The starting design was a 65-residue minibinder that laid its first helix and the following loop against a response regulator receiver modulated metal dependent phosphohydrolase from Candidatus Dojkabacteria.

Target sequence: MSKDSNAVLIIEDEKDLLEKHSEIIKSGGYYCINFASGQKGLEYLSKNKGVIDIVVLDLFMDGLDGLDVLRAIKANPSKYGELPVIILTTVASEAIIKEAFESGASSYLLKSQVEKGGLTEELAKYT

Starting binder: NRRRRRRRERRALRAAIIIKLYMRAAERARRLGLSTSDVGFPSDEEIENDPEFQAADAELERAAQ

In silico complex, binder last:
Amino acid sequence: MSKDSNAVLIIEDEKDLLEKHSEIIKSGGYYCINFASGQKGLEYLSKNKGVIDIVVLDLFMDGLDGLDVLRAIKANPSKYGELPVIILTTVASEAIIKEAFESGASSYLLKSQVEKGGLTEELAKYT
Amino acid sequence: NRRRRRRRERRALRAAIIIKLYMRAAERARRLGLSTSDVGFPSDEEIENDPEFQAADAELERAAQ
């Protein structure tokens, strides 16, 4: 583990998954800050610039499209910081995957693969 | 039925391969100090010629028979 642990913000509206993935992130040696709402996640980032090193983001949330959260972060680096965004989602549509990468997603992970260590492996690429 | 399930499984397979190919290219760009904003989305040819895709697609075809 590095001398200074990286901080991960995770946004996931399904509470049981949010808790589960947060514990996986913590087990990897990261500080973890979590929100069940994209809007609250964006608010936190804007008020705490420089605190978060990596964002983990679900695309399908609460009627607010996770792609909108991704676009907000990537279009406004002065407001949110220049943050890598890892998509972690059940969505396996080619069109959505293309849109996510074209909107600036750093990585795209399917939730079905998290339990094989995929999330912590991916986080390590940005530390 | 089998045909519908195979089509769903094949679409999921394509999605997994797309993710793999894009992330591999992005990782290469990062290692070389290049911008990942220029990493292109994989073509249909790249996806369908991927050896992992071809092996898995052949397995789906056998399971459908």
């Amino acid at each position: 583990m590095s001398k200074d642990s990286n901080a991960v913000l995770i946004i996931e509206d399904e509470k049981d998954l949010l808790e589960k993935h947060s514990e996986i992130i913590k087990s990897g040696g990261y500080y973890c800050i979590n929100f069940a709402s994209g809007q609250k996640g964006l608010e936190y980032l804007s008020k705490n610039k420089g605190v978060i090193d990596i964002v983990v983001l679900d695309l399908f949330m609460d009627g607010l499209d996770g792609l909108d959260v991704l676009r907000a972060i990537k279009a406004n680096p002065s407001k949110y910081g220049e943050l890598p965004v890892i998509i972690l989602t059940t969505v396996a549509s080619e069109a959505i995957i293309k849109e996510a990468f074209e909107s600036g997603a750093s990585s795209y992970l399917l939730k079905s693969q998290v339990e094989k260590g995929g999330l912590t492996e991916e986080l390590a690429k940005y530390t | 039925n089998r045909r519908r399930r195979r089509r769903r499984e094949r679409r999921a397979l394509r999605a997994a391969i797309i993710i793999k190919l894009y992330m591999r290219a992005a990782e290469r760009a990062r290692r070389l100090g290049l911008s990942t904003s220029d990493v292109g989305f994989p073509s249909d040819e790249e996806i369908e010629n991927d050896p992992e895709f071809q092996a898995a697609d052949a397995e789906l075809e056998r399971a459908a028979q």

On the binder's helix, Ile19 rested against the target's Ile97, Tyr108 and Leu110, Tyr22 against Phe101, and Met23 against Ser107. Arg14 and Glu27 formed salt bridges to the target's Glu94 and Lys125, while the loop's Phe41 covered Ile97 and Lys98.

All structures and outcomes here were computed, not measured in the lab. Below, residues numbered above 65 are the target's and the rest are the binder's. The parent is the best design at that point.

## Trial 1

Together, Arg11Ile, Tyr22Trp, Met23Leu and Arg30Gln sharply reduced predicted binding. Arg11 had only grazed Glu94, but the other three had touched Phe101, Ser107 and Tyr126, respectively. The variant could not be placed reliably, so crowding by the larger tryptophan is only a guess.

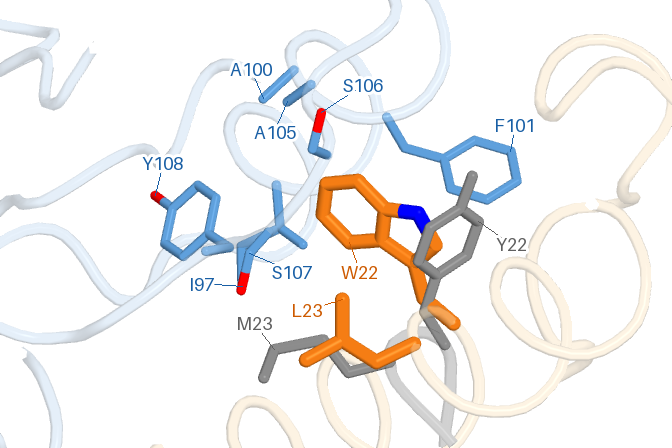
Tyr22Trp and Met23Leu near the target's Phe101, Ser107 and Tyr108, with old side chains gray, new ones orange and target residues blue. Only one of the repeated predictions is pictured each time, with dashes for its possible hydrogen bonds; the discussion ignores those that don't recur across predictions.

## Trial 2

With Ala15Ser, Ala16Phe, Ile19Ala and Asp44Ser, predicted affinity worsened greatly, and no dependable pose emerged. Ala15 had touched Ala92, while positions 16 and 44 had no steady partners. My suspect is Ile19Ala, since a methyl group can hardly span Ile97, Tyr108 and Leu110, but it was not tested alone.

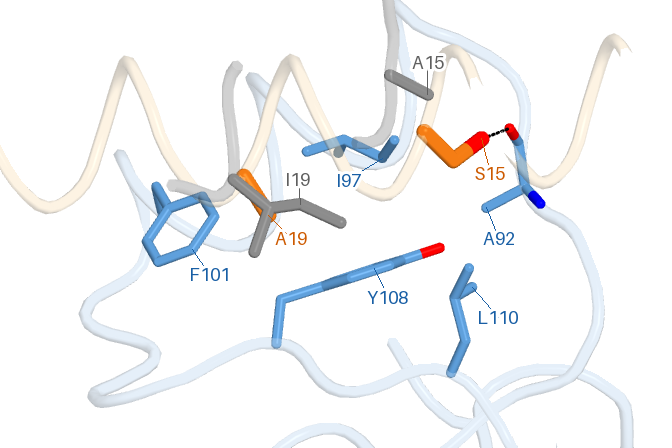
Ile19Ala and Ala15Ser by the target's Ala92, Ile97, Tyr108 and Leu110.

## Trial 3

The Met23Gln, Ala26Val, Thr36Val and Gly40Pro variant engaged the target far more strongly in the model and became the parent. Where methionine had simply leaned on Ser107, Gln23 also touched Phe101 and hydrogen-bonded to Ser107, Glu122 and the Tyr108 backbone. An amide both donates and accepts hydrogen bonds, which suits this polar spot. Both valines newly reached Phe101, Val36 also met Glu102, and Pro40 had no steady partner.

The pose shifted, too. Tyr22 gained Ile97 and Lys98, and Arg30 bonded to the Phe101 backbone, while Arg14 left Glu94 and Ala15 eased off Ala92. No single substitution can claim the gain.

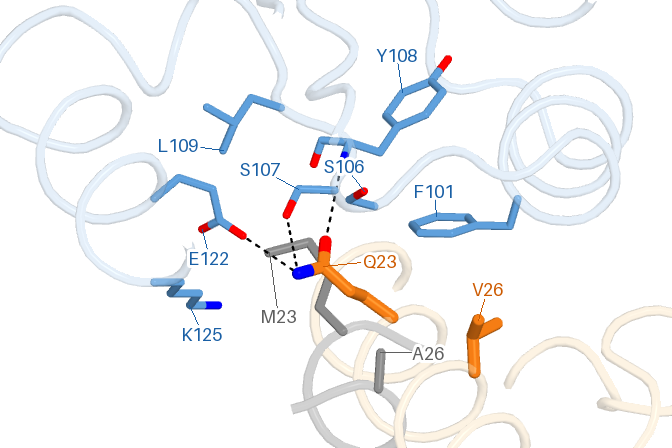
Met23Gln and Ala26Val by the target's Phe101, Ser107, Tyr108 and Glu122.

## Trial 4

Given Tyr22Lys, the variant was expected to fall far short of the parent. Tyrosine had spanned Ile97, Lys98 and Phe101, whereas lysine kept only Phe101. The binder shifted, regaining contacts with Glu94 and Ala92, but Gln23 lost Phe101 and its bonds to Ser107 and Glu122. The broad ring probably held the helix where Gln23 could work.

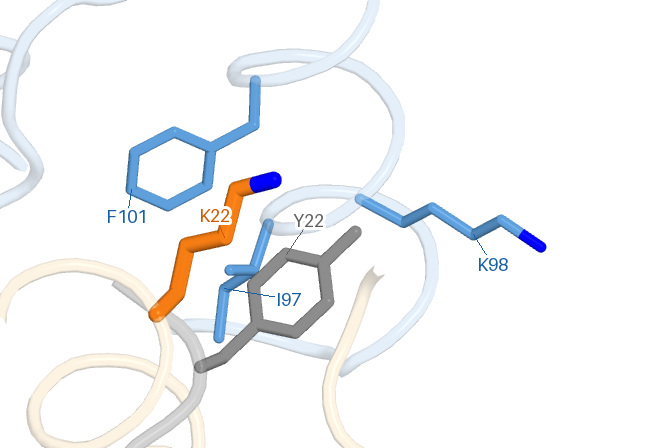
Tyr22Lys beside the target's Ile97, Lys98 and Phe101.

## Trial 5

What Ile19Leu did, basically, was reduce predicted binding. Leucine touched the same Ile97, Tyr108 and Leu110, so the contacts don't explain the drop. Isoleucine's branching nearer the backbone may fit this hydrophobic patch better.

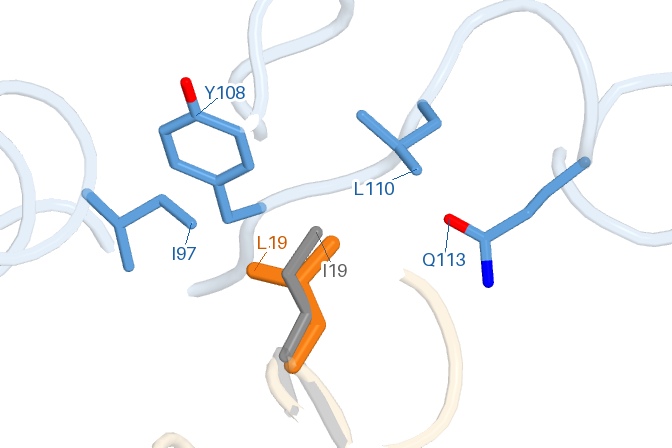
Ile19Leu against the target's Ile97, Tyr108 and Leu110.

## Trial 6

With Val36Ile, computed affinity was roughly maintained. Isoleucine kept Glu102 but lost valine's contact with Phe101, so that contact seemed dispensable here. The parent kept valine.

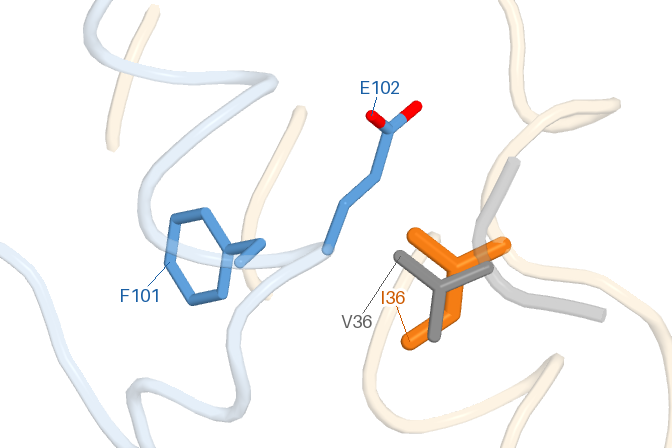
Val36Ile near the target's Phe101 and Glu102.

## Trial 7

The Ala15Asp variant was predicted to engage the target more strongly, and it became the parent. Alanine had only brushed Ala92 and Leu110. Aspartate settled against Ala92, and Ser37 picked up Glu102. No salt bridge appeared, so a snugger fit is a likelier explanation than charge pairing.

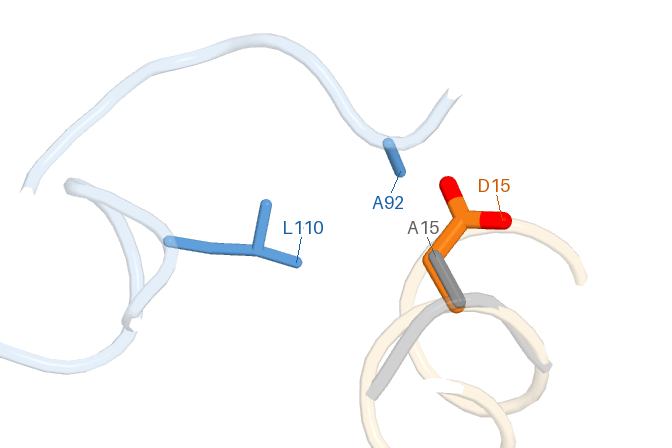
Ala15Asp near the target's Ala92 and Leu110.

## Trial 8

Carrying Ala16Gly, Arg30Asn and Phe41Ile, the next variant was expected to bind far less well than the parent. Position 16 still only skimmed Leu110 and Gln113, though glycine can weaken a helix. Asparagine, probably too short, lost Arg30's hydrogen bonds to the Phe101 and Ala105 backbone. Ile41 kept Glu94 but gave up the ring's contacts with Ile97 and Lys98. New bonds from the backbone of Ser37 and Val39 to Lys98 did not compensate.

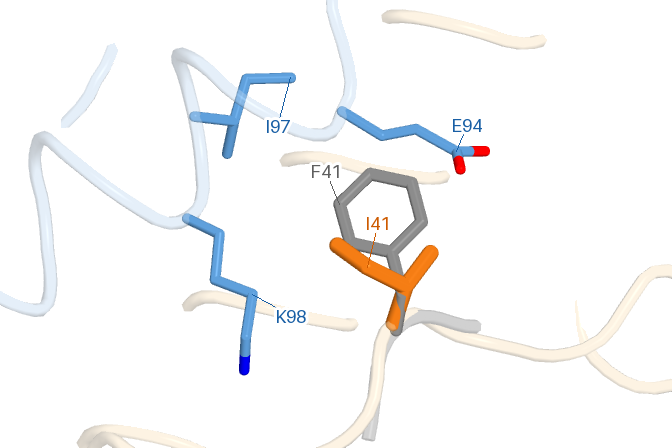
Phe41Ile by the target's Glu94, Ile97 and Lys98.

## Trial 9

Leu32Glu left predicted binding about where it was, and was not kept. Neither side chain touched the target steadily, which probably explains why the added charge mattered little.

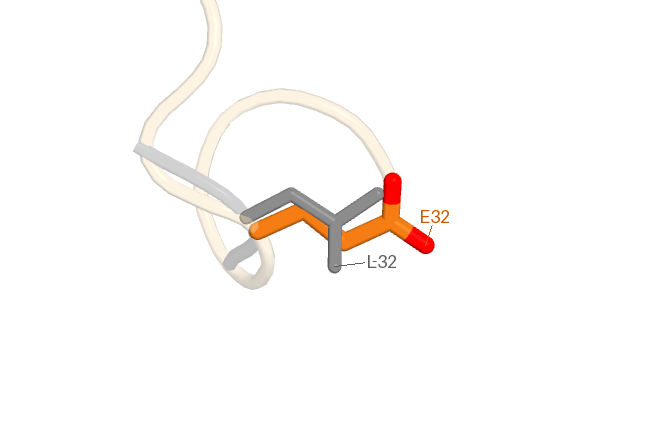
Leu32Glu, with no target residue close enough to draw.

## Trial 10

After Asp15Ala, Gln23Met, Val26Ala and Val36Thr, modelled affinity worsened sharply. Position 15 still touched Ala92, but methionine kept only Phe101 and none of glutamine's hydrogen bonds. Positions 26 and 36 lost their contacts, Tyr22 lost Ile97, and Arg30 lost its backbone bonds, although Arg14 and Ile18 returned to Glu94. This was the starting sequence plus Pro40, so proline alone apparently could not sustain the earlier gain.

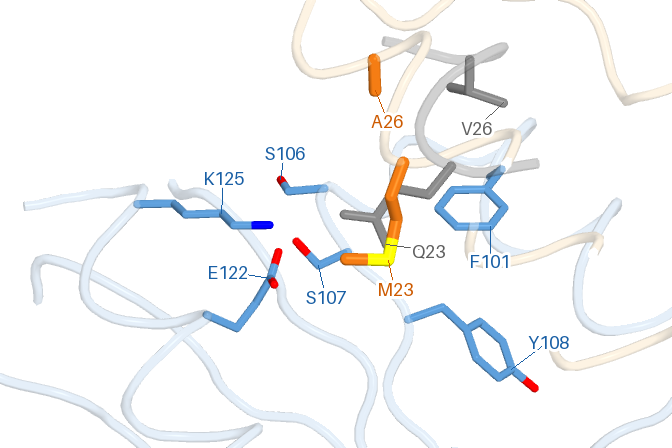
Gln23Met and Val26Ala by the target's Phe101, Ser107, Tyr108 and Glu122.

## Trial 11

The Ala16Met, Tyr22Glu, Ser37Tyr and Phe41Tyr variant engaged the target far more weakly in the prediction and had no trustworthy placement. Ala16 had been marginal, Ser37 had touched Glu102, and both original rings had covered Ile97 and Lys98. A charged residue replacing Tyr22 echoed trial 4, but the other substitutions may share the blame.

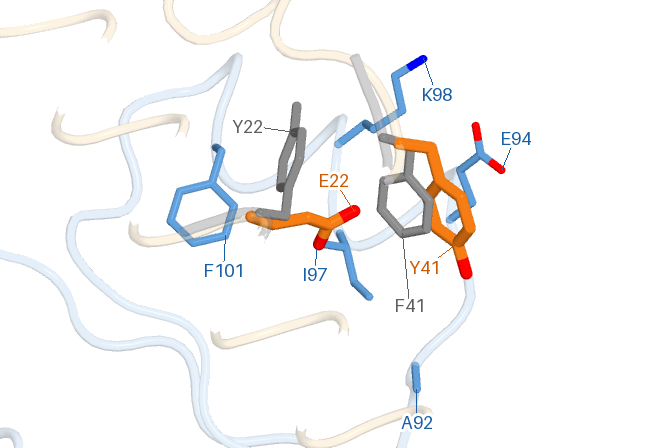
Phe41Tyr and Tyr22Glu laid onto the parent's pose, near the target's Glu94, Ile97, Lys98 and Phe101.

## Trial 12

Given Glu27His, the variant was expected to roughly equal the parent, which stayed. Glutamate had by now only grazed Ser106 and Lys125. Histidine hydrogen-bonded to the Ser106 backbone, but Gln23 lost its bond to Ser107 and Ser37 lost Glu102, perhaps an even trade.

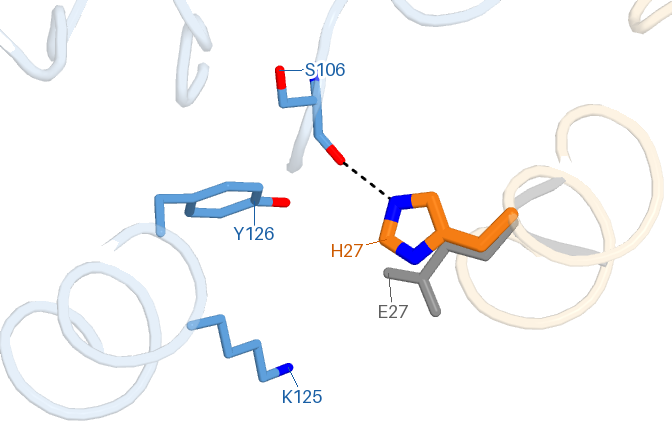
Glu27His near the target's Ser106, Lys125 and Tyr126.

## Trial 13

Ser37Ala made little difference to predicted binding and was set aside. Alanine barely reached Glu102, where serine had rested, suggesting that this contact was worth little.

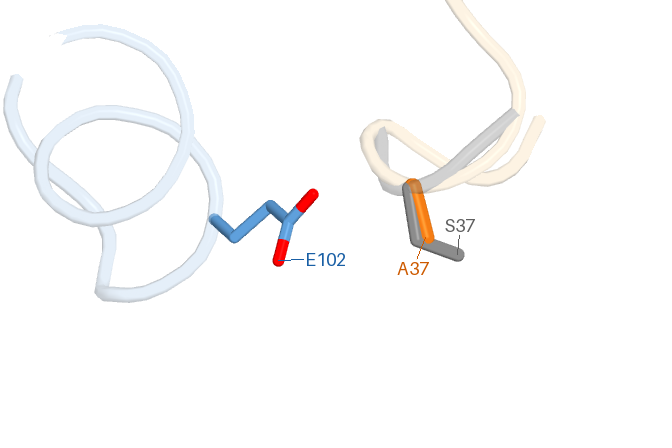
Ser37Ala beside the target's Glu102.

## Trial 14

With Glu9Asp, Ala16Val and Lys20Met, computed affinity held about steady, and the parent was unchanged. Valine rested on Gln113, which alanine had only skimmed. Positions 9 and 20 had no steady partners before or after.

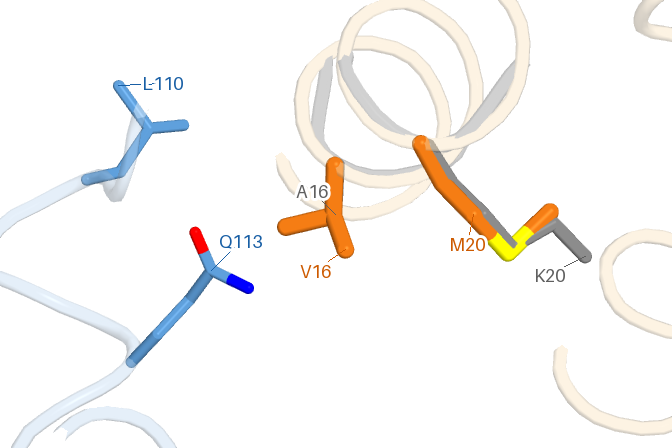
Ala16Val and Lys20Met near the target's Leu110 and Gln113.

## Trial 15

The Arg6Leu, Ala16Val and Ile18Ala variant was modelled as binding more strongly and became the parent. Val16 again reached Gln113, while positions 6 and 18 lacked steady contacts either way. The same valine contact brought no net gain in trial 14, so the contacts alone don't account for this result.

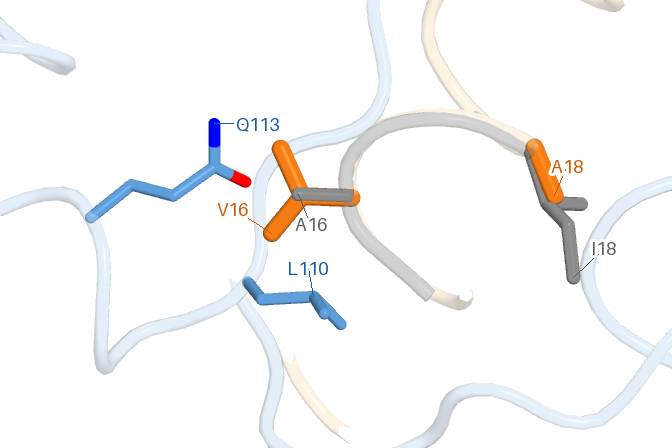
Ala16Val and Ile18Ala near the target's Leu110 and Gln113.

## Trial 16

Given Asp15Gly, Val36Asp, Ser37Gly and Phe41Leu, the variant was expected to trail the parent badly, and it found no convincing pose. The old residues had touched Ala92, Phe101, Glu102, Glu94 and Ile97. Asp36 may have been repelled by Glu102, and the glycines may have loosened the helix and loop.

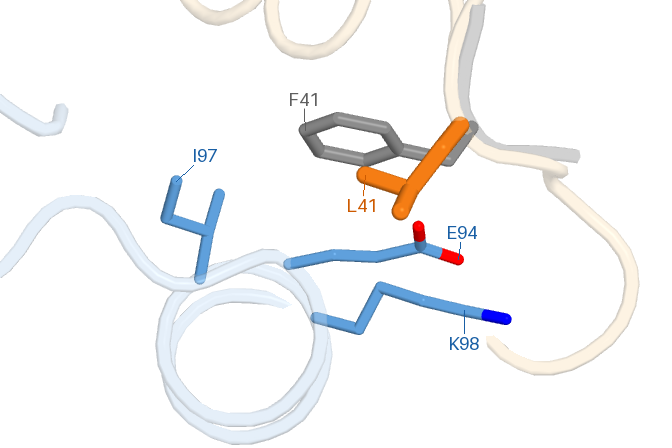
Phe41Leu laid onto the parent's pose, by the target's Glu94, Ile97 and Lys98.

## Trial 17

Together, Val16Asn, Arg30Ala, Val39Phe and Phe41Leu greatly reduced predicted binding. Asn16 kept Gln113, and position 39 went from grazing Lys98 to bonding with it through its backbone. Alanine lost Arg30's bonds to Phe101 and Ala105, Leu41 traded Ile97 for Lys98, and Gln23 lost its bond to Tyr108. As in trial 8, Arg30 and Phe41 went together, so their contributions cannot be separated.

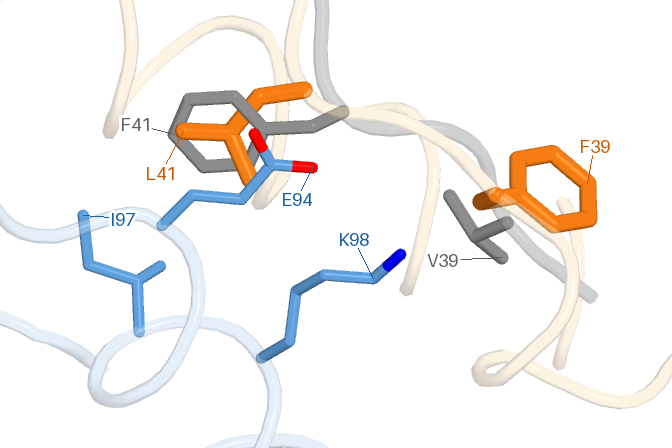
Phe41Leu and Val39Phe by the target's Glu94, Ile97 and Lys98.

## The best design

The best design came from trial 15 and carried Arg6Leu, Ala15Asp, Ala16Val, Ile18Ala, Met23Gln, Ala26Val, Thr36Val and Gly40Pro. It was predicted to bind far better than the start, with a confidently modelled interface.

Final binder: NRRRRLRRERRALRDVIAIKLYQRAVERARRLGLSVSDVPFPSDEEIENDPEFQAADAELERAAQ

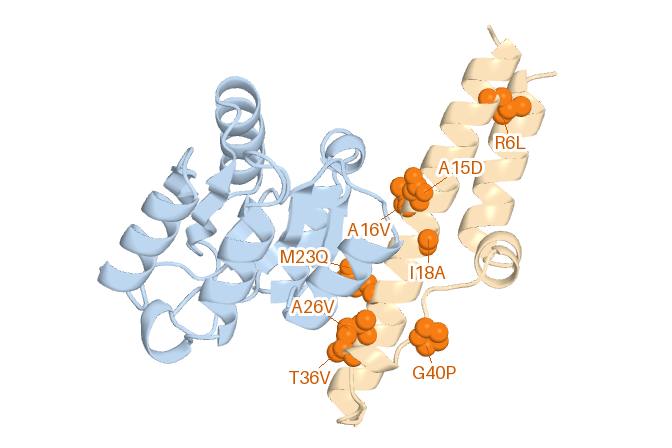
The final complex, with the target pale blue, the binder pale orange and side chains that differ from the start as orange spheres.

The predictions favored covering the target's hydrophobic surface with Ile19 on Ile97, Tyr108 and Leu110, and with Tyr22's ring across Ile97, Lys98 and Phe101. These positions had the most direct evidence, since leucine at 19 and lysine at 22 each lowered predicted binding alone. Aspartate at 15, against Ala92, was the one isolated improvement.

Grouped substitutions pointed to an amide at 23 for Ser107, Glu122 and the Tyr108 backbone, and to compact hydrophobic side chains at 26 and 36 around Phe101 and Glu102. They also favored a long hydrogen-bond donor at 30 for the Phe101 and Ala105 backbone, and phenylalanine at 41 over Glu94 and Ile97. Positions 27, 32 and 37 tolerated the single substitutions tried.

The predictions argued against charge at 22, against shortening Arg30 while replacing Phe41, and against giving up Gln23's hydrogen bonds for a salt bridge to Glu94.